Client: The target is a Marinilabiliaceae protein annotated as polyketide cyclase / dehydrase and lipid transport.

Target sequence: MTRFESEIKDVNQPASAIYQVLSNFDNFDHLLPEDKISNWQSFGDSCRFEVVGLGQFGLKIVNKDADKMVKYTADGSVPFNFFLWVQLKEIDSSTTKIKVTLDADLNPMLKMVASGPLKKFVGLLAEAIASHTY

Starting nanobody, numbered sequentially: QVQLQESGGGLVQAGGSLRLSCAASGSIKNIAVTGWYRQAPGKLRELVAAISNKGDTMYADSVKGRFTISRDNAKNTVYLQMNSLKAEDTAVYYCNALKRVFFFFEDYWGQGTQVTVSS

Predicted structure:
Amino acid sequence: MTRFESEIKDVNQPASAIYQVLSNFDNFDHLLPEDKISNWQSFGDSCRFEVVGLGQFGLKIVNKDADKMVKYTADGSVPFNFFLWVQLKEIDSSTTKIKVTLDADLNPMLKMVASGPLKKFVGLLAEAIASHTY
Amino acid sequence: QVQLQESGGGLVQAGGSLRLSCAASGSIKNIAVTGWYRQAPGKLRELVAAISNKGDTMYADSVKGRFTISRDNAKNTVYLQMNSLKAEDTAVYYCNALKRVFFFFEDYWGQGTQVTVSS
């Protein structure tokens, strides 16, 4: 697996508030780029959406560690296998540090071209979590 | 949709040469990399060579020095020049292209072209 990590971000929220958003796709509002996806459907631990120009994709939660971590993978057809997780470390009652990590199973052809976009995606997701309205 | 049309396969004697072509059509914007896979009977499909939209190339060790991948952007066509062919190069050769969509890639496949190397 090839690993991509975000910078550590400070979020001015307790870990529980962040965890409640990350651990339930019903609360996952505005974390994905709205101009790139449509037909968002959430089912708690899983979701489906349409990526403009590509078709239907989905995510599912595969591990929850309350207030510490949420882990996702694909739900349905994917171009490559991956795990995506967010780690949370509460510093005090109003501040949490987060890091987003992606492990992707990239063949050599994908590695030639995917590393930049995937690193950028991981960073943008971390920023979206940090700037989300809780 | 991207359509990939392979051509140039056939029967050739060992030591000979063939040039495969993969012409792309349709929604070809954002194709990031195009490559060739091959699959011999009873074997797994393997990557042979690839070329990125920036011109970076890679080759399987088994073909280095014998095969050359190139691209003609005006024709939206990727070529595989296969020299010094060996019996073990006998396979169906498939064109594969990866199209970038945001932070993801969608792959597209040709139907394949047979290359047969006789001794």
């Amino acid at each position: 697996m090839t690993r991509f990590e975000s910078e550590i971000k400070d979020v001015n929220q307790p870990a529980s508030a962040i965890y409640q958003v990350l651990s339930n796709f019903d609360n996952f509002d505005h974390l994905l780029p709205e101009d790139k996806i449509s037909n968002w459907q959430s089912f708690g631990d899983s979701c489906r959406f349409e990526v403009v120009g590509l078709g239907q994709f989905g995510l599912k939660i595969v591990n929850k560690d309350a207030d510490k971590m949420v882990k996702y993978t694909a739900d349905g057809s994917v171009p490559f296998n991956f795990f995506l997780w967010v780690q949370l470390k509460e510093i005090d009652s109003s501040t949490t540090k987060i890091k987003v990590t992606l492990d992707a199973d990239l063949n050599p052809m994908l590695k030639m071209v995917a590393s930049g976009p995937l690193k950028k995606f991981v960073g943008l997701l971390a920023e979206a979590i940090a700037s989300h309205t809780y | 949709q991207v359509q990939l049309q392979e051509s140039g396969g056939g029967l050739v004697q060992a030591g000979g040469s063939l040039r495969l072509s993969c012409a792309a059509s349709g929604s070809i914007k954002n194709i990031a990399v195009t490559g060739w896979y091959r699959q011999a009977p009873g074997k797994l499909r393997e990557l042979v060579a690839a070329i990125s939209n920036k011109g970076d190339t890679m080759y399987a060790d088994s073909v280095k020095g014998r095969f050359t991948i190139s691209r003609d952007n005006a024709k939206n066509t990727v070529y595989l020049q296969m020299n010094s062919l060996k019996a073990e190069d006998t396979a169906v050769y498939y064109c594969n292209a990866l199209k970038r969509v945001f932070f993801f890639f969608e792959d597209y496949w040709g139907q394949g072209t047979q290359v047969t190397v006789s001794s």

Consultant: Nothing here is measured; every structure and every effect on binding is a model's prediction.

Client: The binder's F105, in CDR3, rests against the target's helical residues L110, V113 and A114. Could you check whether F105→Y gives the target a stronger partner than the starting design?

Consultant: No, a roughly equivalent one is predicted, so the parent sequence stays. The mutant's placement is uncertain, but keeping the aromatic ring may be why the extra hydroxyl is tolerated.

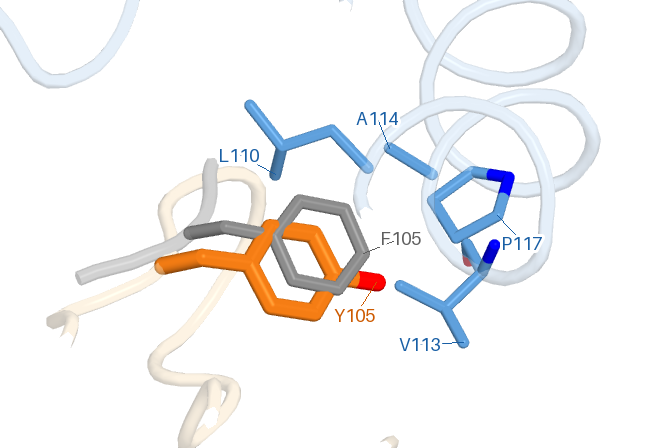
F105→Y beside the target's L110, V113, A114 and P117, with the old side chain gray, the new one orange and target residues blue. In every panel, a dashed line is a polar contact in that particular model; some don't hold up in repeat predictions, and the text doesn't count them.

Client: In CDR1, T34 only grazes the target's M109. I claim the T34→L mutant and the parent sequence bind about equally. True or false?

Consultant: False; the mutant is predicted to bind worse, with no reliable pose. With so little target contact here, leucine may instead disturb the nanobody's own packing.

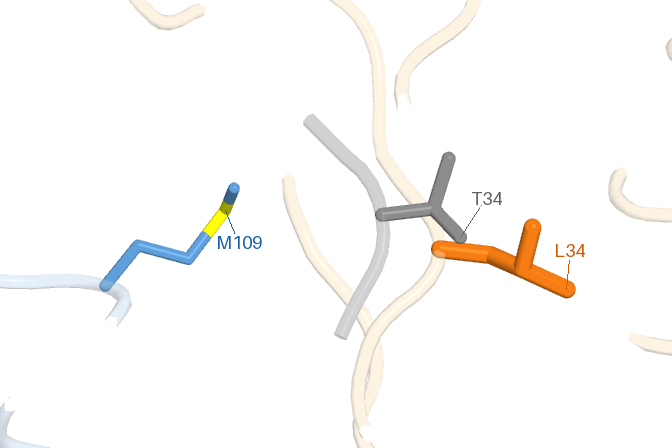
T34→L with the target's M109.

Client: Its neighbor V33 lies against the target's M109, M112 and V113. If the V33→W mutant were made, would it lose grip?

Consultant: Yes, its predicted grip loosens. The model cannot place it with confidence, but tryptophan is plausibly too large for a site so close to the helix.

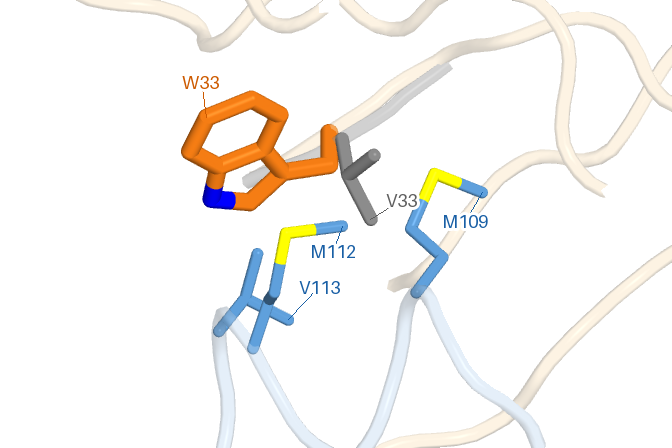
V33→W with the target's M109, M112 and V113.

Client: S52, in CDR2, brushes the target's M112 and V113. Does S52→Y make a stronger partner?

Consultant: No, a weaker one is predicted, and its pose is unclear. Serine's light contact need not mean there is room for anything larger.

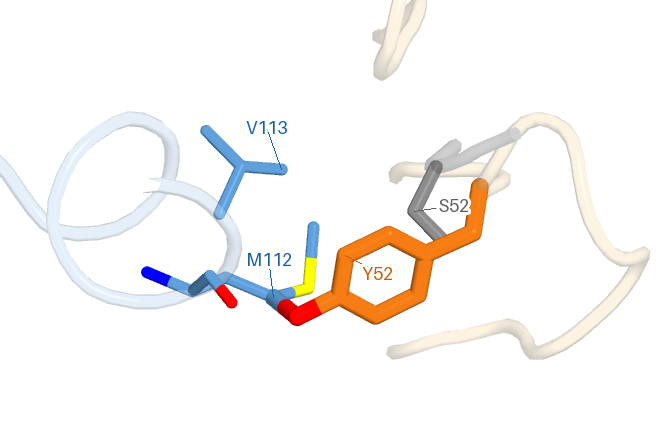
S52→Y with the target's M112 and V113.

Client: F103, in CDR3, sits against the target's P117 and F121. True or false: F103→D leaves binding about the same?

Consultant: False; computed binding is worse, without a dependable pose. Aspartate probably gives up nonpolar contact while putting a charge against a greasy surface.

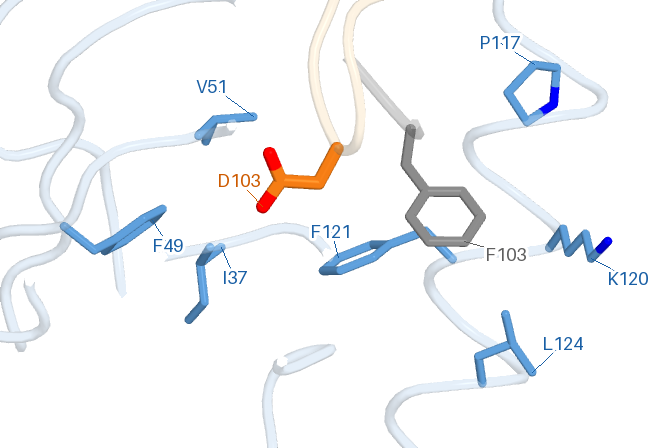
F103→D laid onto the earlier design's pose, with the target's I37, F49, V51, P117, K120, F121 and L124.

Client: Back to the binder's F105, on the target's L110, V113 and A114. Would F105→L loosen the hold?

Consultant: Yes, a looser hold is expected, though the geometry is unsettled. Since tyrosine is tolerated and leucine costs something, I infer that a broad ring matters beyond hydrophobicity alone.

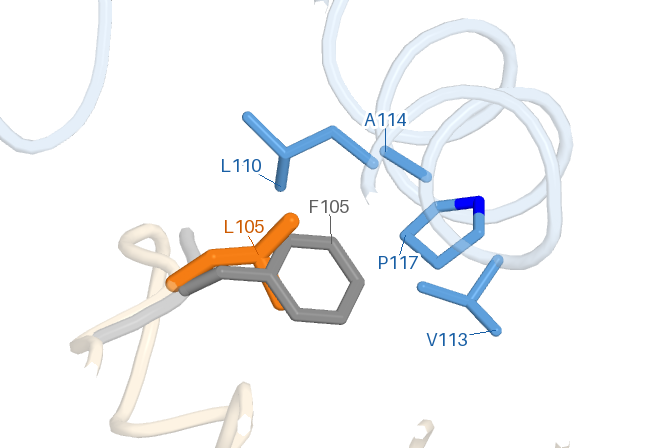
F105→L laid onto the earlier design's pose, with the target's L110, V113, A114 and P117.

Client: Take V33 again, touching the target's M109, M112 and V113. Could you check whether V33→I offers a stronger partner?

Consultant: It comes out weaker in the prediction, with no trustworthy placement. Isoleucine adds just one carbon, so this and the tryptophan result suggest that valine already fills the space.

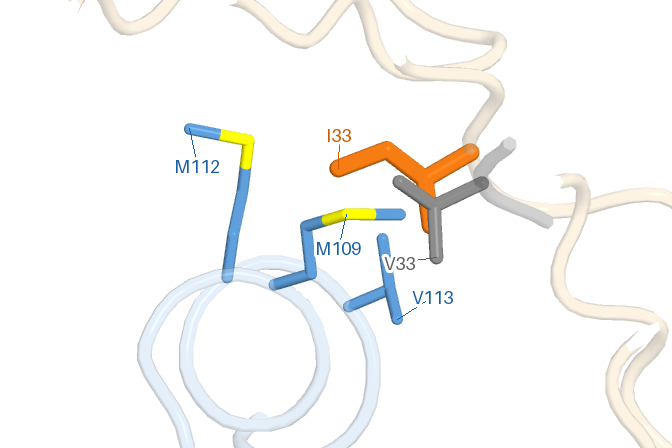
V33→I with the target's M109, M112 and V113.

Client: G35, in CDR1, has only faint contact with the target's M109. Suppose I say the G35→A mutant binds about as well as the parent sequence.

Consultant: That is false in the model; it binds worse and its position is uncertain. Having no side chain here may leave room that the target's M109 needs.

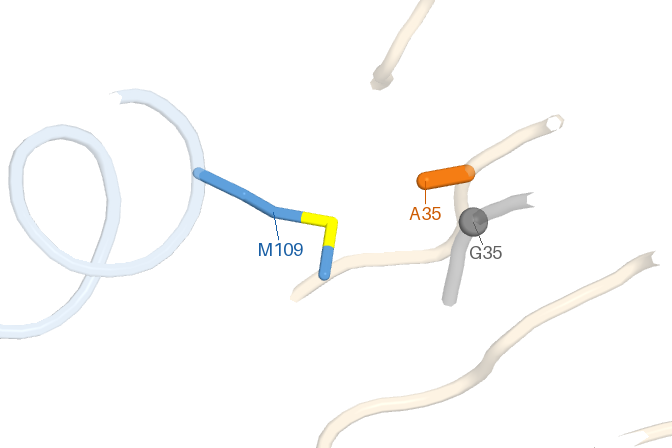
G35→A with the target's M109.

Client: The binder's M58, in CDR2, leans on the target's P108 and M112. Would M58→L cost it grip?

Consultant: No, its predicted grip tightens, and this mutant becomes the parent sequence. L58 keeps both contacts, while the binder's A50 gains the target's M112, and its F102 gains the target's V52. Leucine is less flexible than methionine and may seat the helix more snugly.

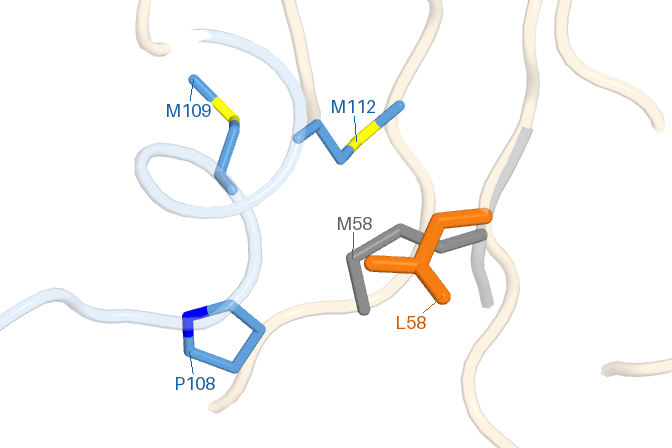
M58→L with the target's P108, M109 and M112.

Client: N96, at the base of CDR3, touches the target's M109. Does adding N96→Y give a stronger partner?

Consultant: No, a far weaker one is predicted, with no convincing pose. Several binder residues already surround that methionine, so a large ring probably crowds it out.

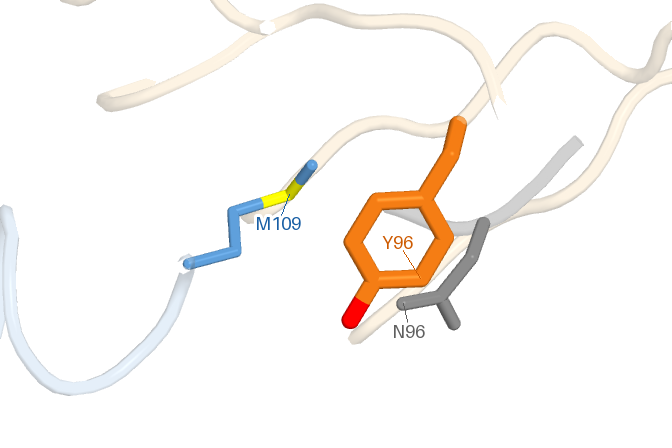
N96→Y with the target's M109.

Client: F102, in CDR3, now meets the target's K36, V51 and V52. Claim: the F102→G mutant matches the parent sequence in binding. True or false?

Consultant: False; modelled binding is worse, and the arrangement is in doubt. Glycine removes the ring that makes those contacts and may also leave CDR3 floppier.

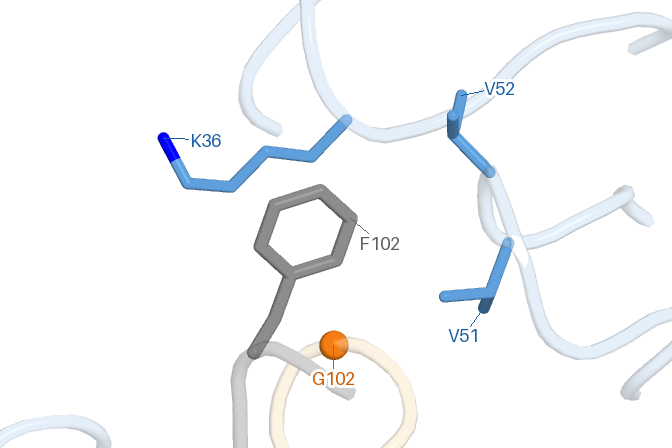
F102→G laid onto the earlier design's pose, with the target's K36, V51 and V52.

Client: And F105→G, where the binder's ring covers the target's L110, V113 and A114? Would that mutant lose grip?

Consultant: Yes, its predicted grip loosens greatly, and no clear pose emerges. The series suggests an anchor: another aromatic serves, a smaller hydrophobic group falls short, and no side chain is costlier still.

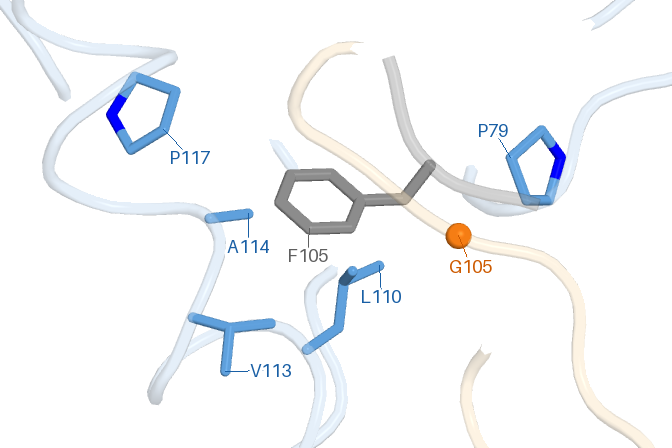
F105→G with the target's P79, L110, V113, A114 and P117.

Client: D56, in CDR2, just reaches the target's M112. Could you check whether D56→R makes a stronger partner?

Consultant: Yes, a far stronger one is predicted, and it becomes the parent sequence, keeping L58. R56 lies against the target's M112, where its long aliphatic stem may suit better than a short carboxylate.

The binder's K99 also gains a hydrogen bond to the target's G53 backbone and contact with L54, and the binder's V101 reaches the target's V51. Meanwhile, the binder's A50 loses M112, and its F102 loses V51 and V52. These shifts don't clearly explain so large a gain.

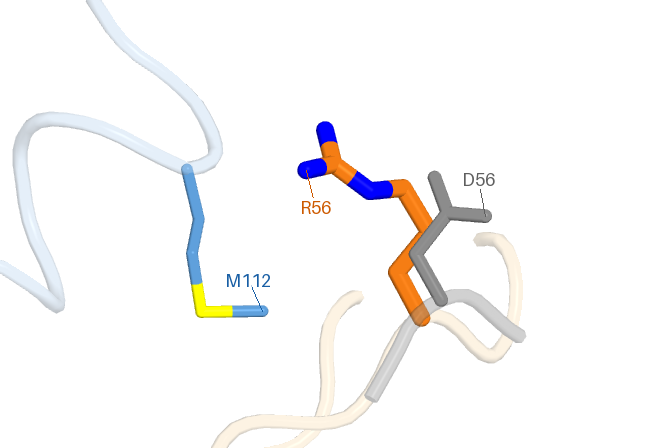
D56→R with the target's M112.

Client: Return to the binder's S52, lightly touching the target's M112 and V113. True or false: S52→T binds about like the parent sequence?

Consultant: False; it is predicted to bind far worse. T52 presses on the target's M112, while the binder's V33 loses that residue and its K99 loses both the G53 hydrogen bond and L54. The binder's F102 regains the target's V51 and V52, and its F103 picks up K120, apparently without compensating. Given the tyrosine result too, I infer that extra bulk here, even one methyl, unsettles the fit.

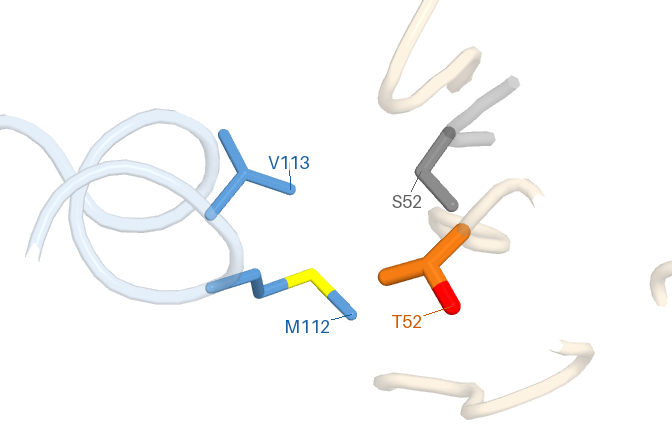
S52→T with the target's M112 and V113.

Client: L98, in CDR3, contacts the target's M109 and L110. If the L98→Y mutant were made, would it lose grip?

Consultant: No, its computed grip tightens, so the change is kept. Y98 retains both contacts, reaches the target's P79 and hydrogen-bonds to its N107, although the binder's V33 loses M112. Tyrosine seems suited to this edge of the helix, offering a ring to nonpolar neighbors and a hydroxyl to a polar loop residue.

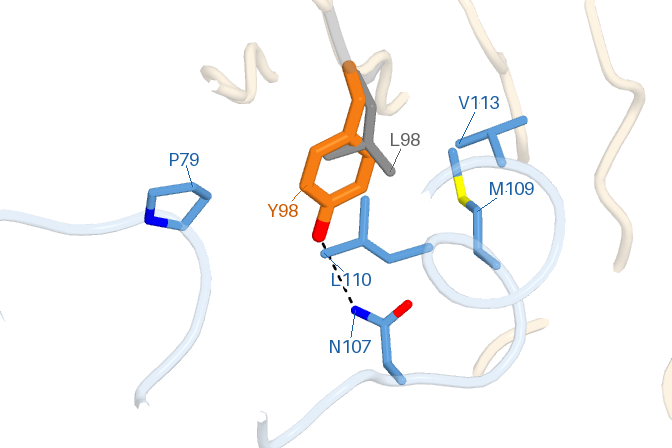
L98→Y with the target's P79, N107, M109, L110 and V113.

Client: Which design is best overall?

Consultant: The one carrying M58→L, D56→R and L98→Y. It is predicted to bind far better than the start, with a confidently modelled interface.

Final sequence: QVQLQESGGGLVQAGGSLRLSCAASGSIKNIAVTGWYRQAPGKLRELVAAISNKGRTLYADSVKGRFTISRDNAKNTVYLQMNSLKAEDTAVYYCNAYKRVFFFFEDYWGQGTQVTVSS

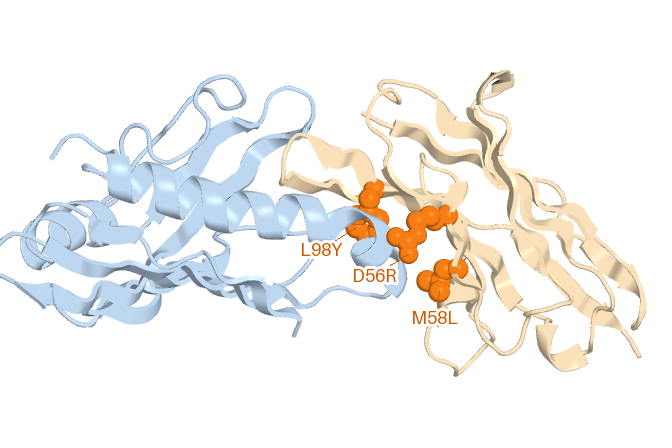
The whole final complex, with the target pale blue, the binder pale orange and side chains that differ from the start as orange spheres.

Client: What does this target want from a binder?

Consultant: The predictions favor a close, mostly nonpolar fit around the target's helical stretch from P108 to A114, especially M109. On the binder, that means an aromatic at 105, valine at 33, leucine at 58, arginine at 56, and tyrosine at 98 to reach the target's N107.

They also favor keeping the binder's F102 and F103, which finish against the target's P33 and K36, and P33, P117 and F121, respectively. The binder's F104 covers the target's F49, V51 and F57, and its K99 bonds to the G53 backbone, though no mutant tests either.

The changes to avoid, by these predictions, are added bulk at binder positions 33, 34, 35, 52 and 96, and replacing the rings at 102, 103 or 105 with smaller or charged residues.